Our target was a nuclear transport factor 2 family protein from Gammaproteobacteria.

Here is its sequence: MKSFTCYSLVSTFLFVFMGYSASTFSSQNYPDSDVSTIEEIIDAYYEVISGPQGFKYDAEKDGFLHAPNAIITRFSEAGEFQRHTLSDEQLSLLEPYLEGFYEVEINRVIEEYGDIAHVWSTFEMRKSPDSDAFMRGINSISLYYKEDRWWIASWSTQNETDKEIPEKYLLNNNQ

And here is the starting minibinder: MTLLEILKEGKREGMTIEEFEEFAKEHIREIFEESPSEDDDDDDREEYMDYMLSFIVERYRAETQ

Every structure and every change in binding that follows was computed, not measured.

## Design 1

We began with L4→Y + L7→Y + S37→E + E47→M. In the binder's first helix, L4 rested against target L91 and L7 grazed it, while loop residue S37 and third-helix E47 had no lasting contact.

On the prediction, I'd call this combination a loser for binding the target. Both tyrosines only brushed L91, E37 skimmed target Q53, and M47 found no partner. Looser packing at position 4 may have mattered, though the substitutions weren't separated. The starting binder remained our baseline.

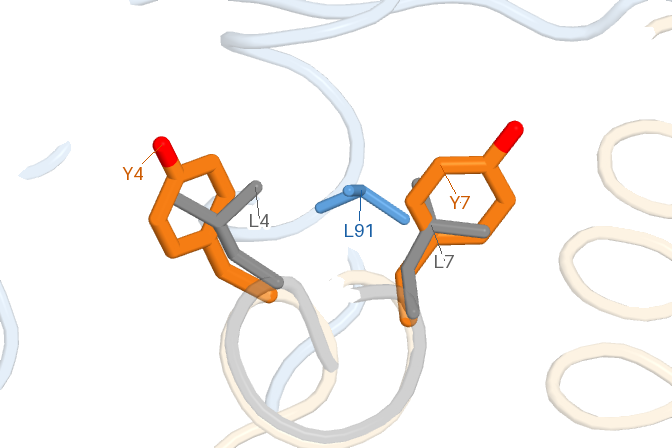
Here are L4→Y + L7→Y beside target L91, with the old binder laid onto the new pose, old side chains in gray, new ones in orange and the target in blue. Only one of the repeated predictions is pictured each time, with dashes for its possible hydrogen bonds; the discussion ignores those that don't recur across predictions.

## Design 2

Next came R59→Y, in the third helix. The arginine had hydrogen-bonded to target S87, both side chain and backbone, and formed a salt bridge with target D88.

Introducing R59→Y decreased the binder's predicted affinity. The pose moved, and the tyrosine lay against target S87, D88 and L91, hydrogen-bonding to D88. I suspect a rigid ring fitted this stretch of target helix less comfortably than the flexible, charged arginine.

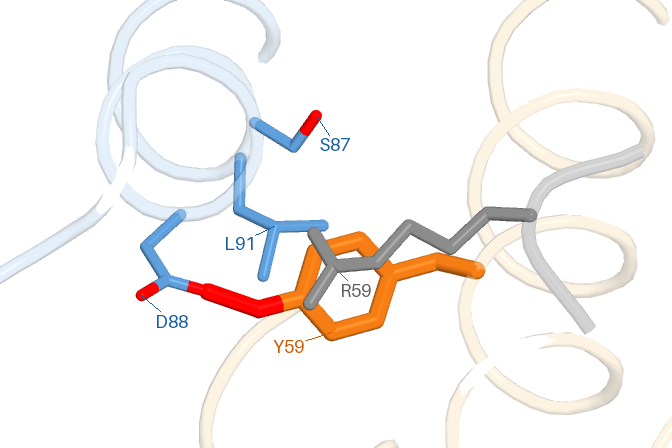
This is R59→Y, with target S87, D88 and L91.

## Design 3

This design carried L3→V + L4→R + E47→A + F55→L. First-helix L3 had nestled against target L91, L94 and E95, and L4 against L91. In the third helix, E47 was free, while F55 covered target A59, Q90, L91 and L94.

For this variant, the computed result was a loss in affinity. In an altered pose, R4 hydrogen-bonded to target S92 and the D88 backbone, but L55 kept only L94, which binder V3 and Y51 no longer reached. The smaller side chains at 3 and 55 probably left the target's leucines poorly covered.

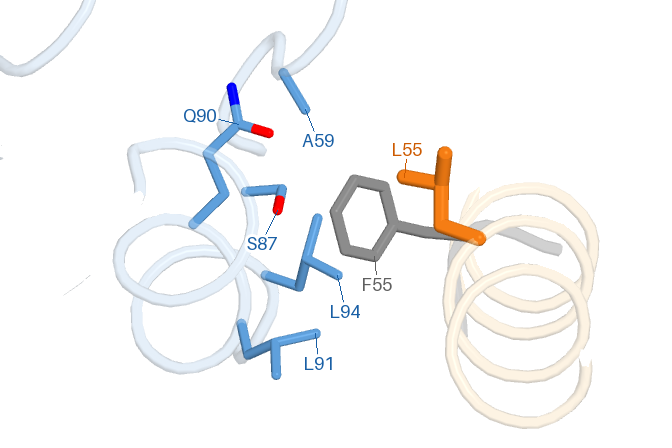
Here F55→L appears among target A59, S87, Q90, L91 and L94.

## Design 4

Then we had Y48→I. This third-helix tyrosine had leaned on target K56 and L94 and hydrogen-bonded to the L94 backbone.

Relative to the baseline, Y48→I seemed in the model to strongly disfavor complex formation. No reliable arrangement of the complex emerged, so I have no new contacts to describe. A short, branched isoleucine presumably could replace neither the ring's reach nor its hydroxyl.

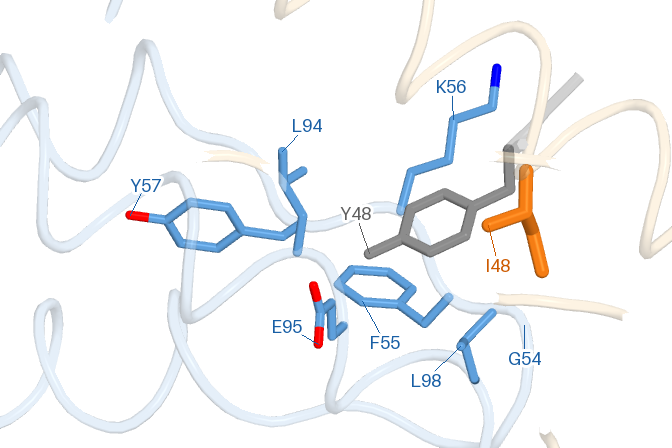
This view shows Y48→I, with target residues including K56, Y57, L94 and E95.

## Design 5

S37→D + I56→A changed a loop serine with no regular partner and a third-helix isoleucine that just reached target L91.

The variant was predicted to leave the binder about as able to bind as before. Neither new residue held a contact. The binder resettled, its L4 gaining target H84 and D88 while its F32 lost P96 and its Y48 lost K56. Gains and losses may have cancelled, and the baseline stayed.

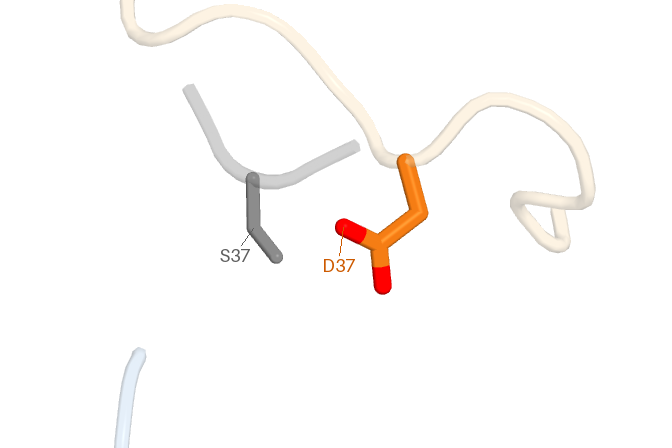
Here is S37→D, with the old binder laid onto the new pose and no target residue near enough to draw.

## Design 6

L4→M + R59→A replaced the leucine lying against target L91 and the arginine bonded to target S87 and D88.

I'd call this pair roughly neutral for predicted binding, and it wasn't kept. A59 made no lasting contact, but the pose adjusted, with M4 against target D88 and L91 and binder T2 against target E95. Either that packing compensated, or the arginine's bonds were worth less than they looked.

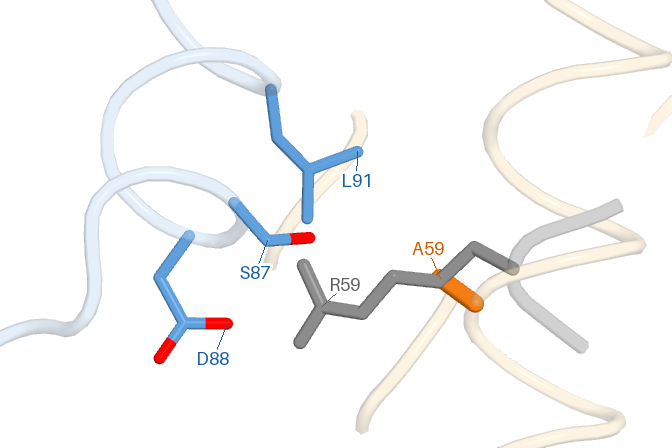
This is R59→A, near target S87, D88 and L91.

## Design 7

Next was L7→V + Y51→F. L7 had only grazed target L91, whereas third-helix Y51 touched target L94 and hydrogen-bonded to the backbone of target A59.

Introducing the pair lowered the modelled affinity. V7 still grazed L91, and F51 met target K56 and L94 in a changed pose, while binder Y48 lost its packing against L94. Phenylalanine lacks the hydroxyl needed for the A59 bond, which is my likeliest explanation, although it wasn't tested alone.

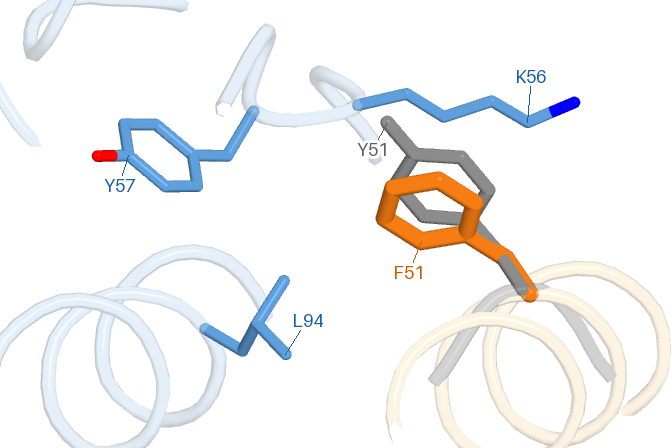
Here is Y51→F with target K56, Y57 and L94, the old binder laid onto the new pose.

## Design 8

Y48→W + R59→F altered two spots along the third helix: the tyrosine at target K56 and L94, and the arginine at target S87 and D88.

The prediction for this variant was a large loss in affinity. The binder couldn't be placed with any certainty. Both substitutions may have contributed, since replacing Y48 and putting a ring at 59 had each been unfavorable before.

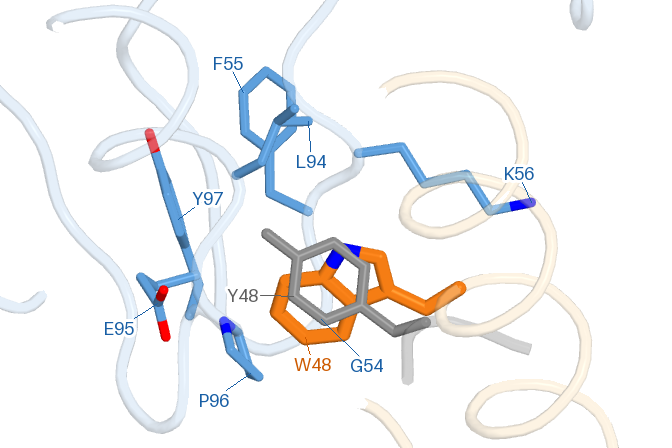
This view shows Y48→W, with target residues including K56, L94, E95 and P96.

## Design 9

We then came to L4→R + D44→E. L4 had sat against target L91, and third-helix D44 had made glancing contact with target K56.

Compared with the baseline, the pair was predicted to favor complex formation. R4 kept the L91 packing and added a hydrogen bond to the backbone of target D88, while E44 still only skimmed K56. Arginine's long stem can pack while its tip donates hydrogen bonds, which plausibly explains the gain, though I can't exclude a role for E44. Both entered the baseline.

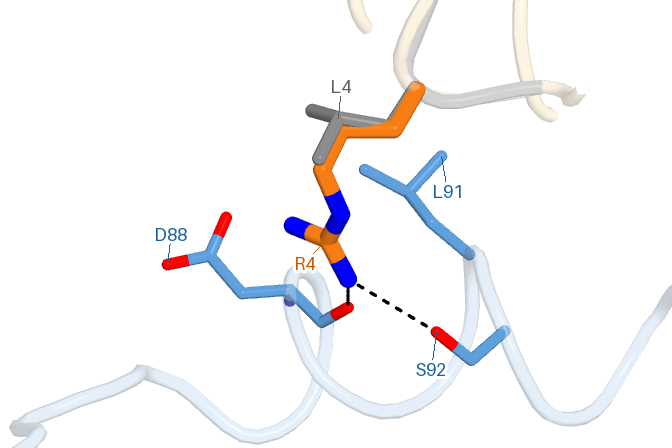
Here is L4→R with target D88, L91 and S92, the old binder laid onto the new pose.

## Design 10

R4→K + R59→F replaced both arginines near target D88. R4 had bonded to its backbone and touched L91, and R59 had paired with its charge and bonded to S87.

This variant was expected to leave the binder far less able to bind. In a displaced pose, K4 touched L91 and hydrogen-bonded to target S92, while F59 lay against S87, D88 and L91. Target D88 thus lost its polar partners just as binder E63 came close, so repulsion may have compounded an awkward ring.

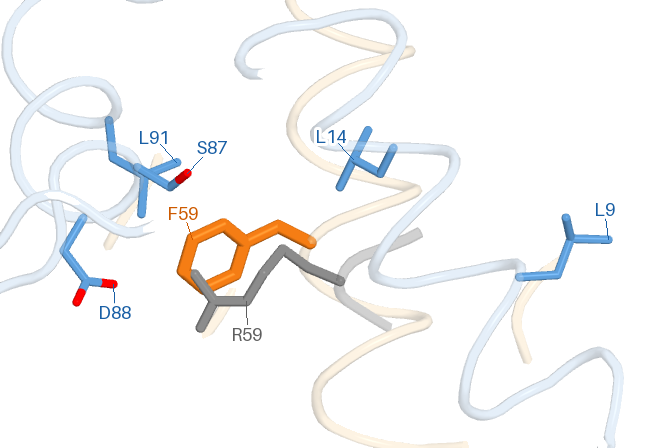
This is R59→F, with target residues including S87, D88 and L91.

## Design 11

S54→D + E58→N + R59→L + A62→E all fell in the third helix. Of the old residues, only R59 had consistently engaged the target, at S87 and D88.

Going by the prediction, I'd call this set a winner for binding. L59 settled against target S87 and L91, and the other new residues stayed unengaged. As the pose moved, binder Y51 gained a hydrogen bond to target D58, F55 met target A59, and I56 met L91, which R4 released. The helix may have seated better as a whole, so no single substitution gets the credit. This became the baseline.

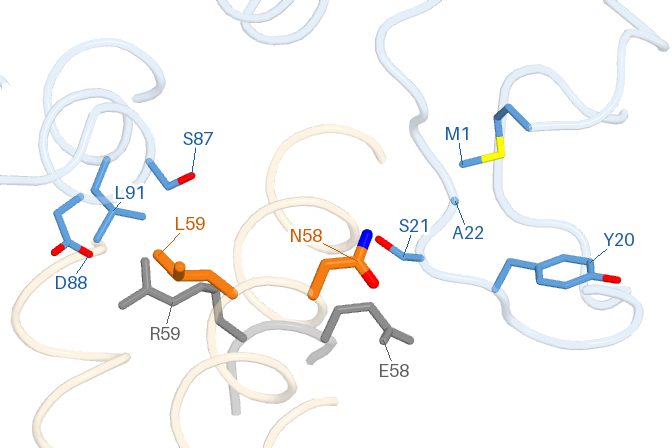
Here are R59→L + E58→N, with target residues including S87, D88 and L91.

## Design 12

L59→F came alone, replacing the leucine that rested on target S87 and L91.

Introducing it decreased the computed affinity. F59 touched S87, D88 and L91, and binder R4 regained L91, but binder I56 lost it. The ring may have crowded out its neighbor's packing, in keeping with the poor showing of every design with an aromatic residue here.

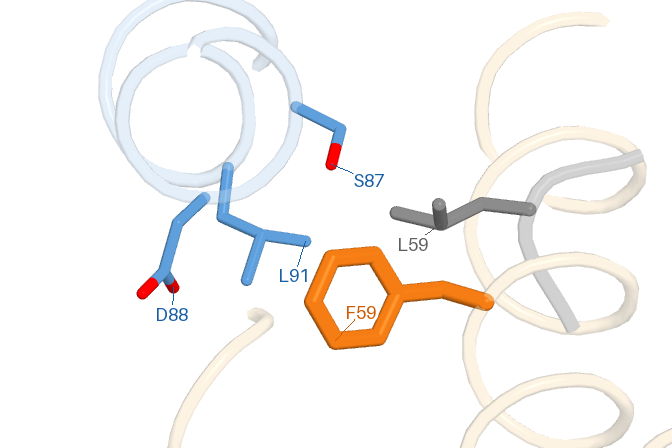
This view shows L59→F beside target S87, D88 and L91.

## Design 13

L3→R took us back to the first helix. In this baseline, L3 lay against target L91 and E95, and its backbone hydrogen-bonded to E95.

Modelled against the target, the variant showed a large loss in affinity. It gave no trustworthy pose. You might expect arginine to suit the nearby glutamate, but I infer that this position needed a hydrophobic side chain to cover L91.

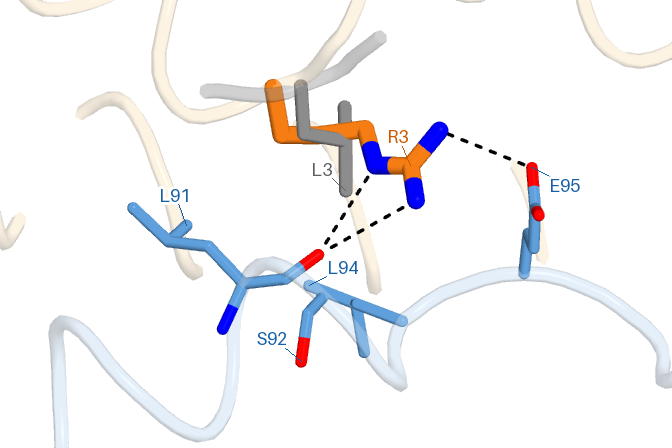
Here is L3→R, with target L91, S92, L94 and E95.

## Design 14

L7→M + P36→I + E44→R + E47→T involved the binder's periphery. L7, loop residue P36 and E44 had lightly touched target L91, L98 and K56, respectively, and E47 had no partner.

Relative to the baseline, the set seemed to disfavor the modelled complex. M7 still brushed L91, R44 skimmed target Q53 and G54, and I36 and T47 held no contact. Binder L3 gained target L94, but Y51 lost its bond to target D58. That loss may have mattered, though these contacts offer no clear explanation.

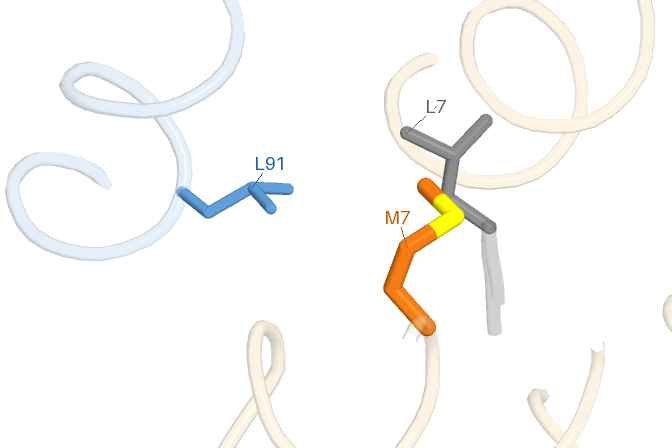
This is L7→M, next to target L91.

## Design 15

T2→R changed a loop threonine near the binder's N-terminus that had only just reached target E95.

The variant was predicted to leave the binder less able to bind. Yet R2 lay against E95 and formed a salt bridge with it, and binder L3, I31 and Y48 all gained packing. The contacts don't explain this result. Perhaps an exposed salt bridge didn't repay the cost of shedding water and immobilizing a long side chain.

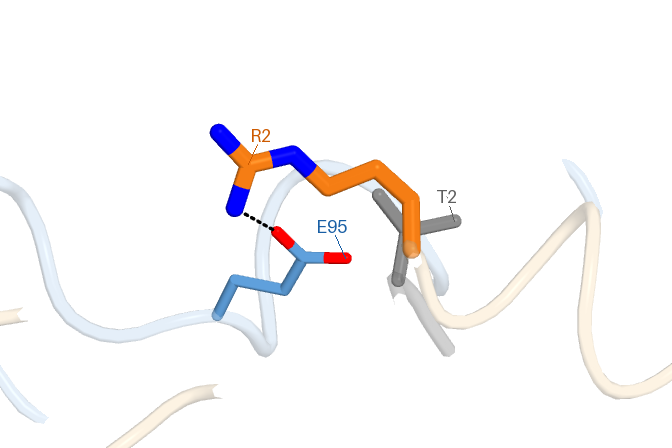
Here T2→R appears beside target E95.

## Design 16

M52→V replaced a third-helix methionine that, in this baseline, merely brushed target L94 and E95.

I'd call M52→V a winner for predicted binding. V52 sat against L94, binder L3 also reached L94, and second-helix I31 met target P96, although Y48 gave up its packing and hydrogen bond with L94. The compact valine probably let the binder close more snugly around that leucine, and it was kept.

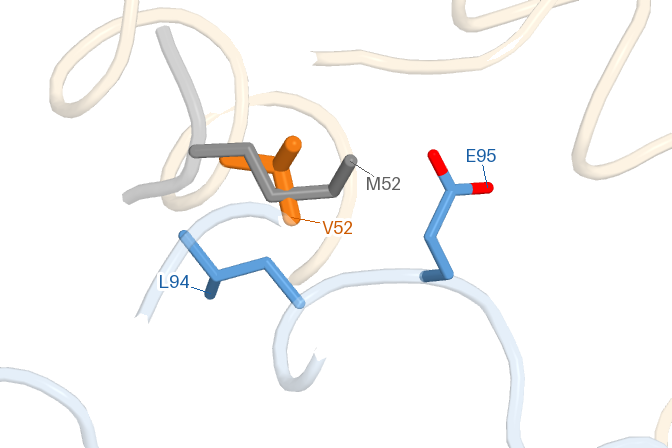
This view shows M52→V, with target L94 and E95.

## What the predictions favored

The best design carried L4→R + D44→E + M52→V + S54→D + E58→N + R59→L + A62→E. It was predicted to bind far better than the start, with a confidently modelled interface.

Here is its sequence: MTLREILKEGKREGMTIEEFEEFAKEHIREIFEESPSEDDDDDEREEYMDYVLDFIVNLYREETQ

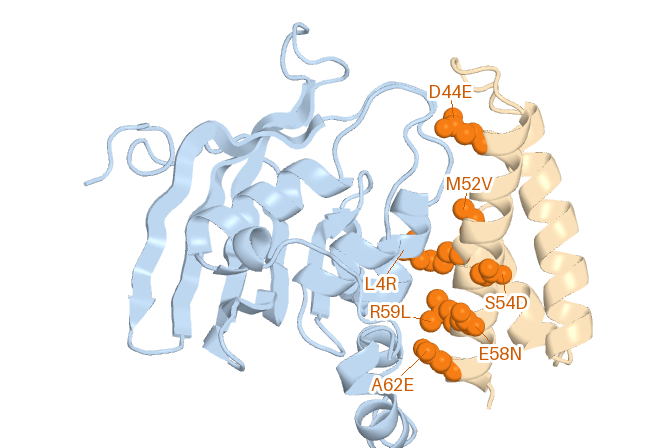
This is the whole final complex, with the target in pale blue, the binder in pale orange and the side chains that differ from the start as orange spheres.

So what did this target want? Above all, the predictions favored close hydrophobic cover for its L91 and L94. The binder supplied that with leucine at 3, phenylalanine at 55, a compact valine at 52 and aliphatic residues at 56 and 59, while its I31, F32 and S35 met target P96.

Around that patch, they favored side chains able to hydrogen-bond. Binder Y48 lay against target K56 and bonded to the Y57 backbone, and binder Y51 bonded to target D58 and the backbones of A59 and E60. Arginine at 4 reached target S92 and the D88 backbone, though it hadn't rescued the design with smaller residues at 3 and 55.

In the binder, the predictions argued most clearly against replacing Y48, putting arginine at 2 or 3, or placing a ring at 59. More tentatively, because those substitutions came with others, they discouraged shrinking L3 or F55 and removing the hydroxyl of Y51.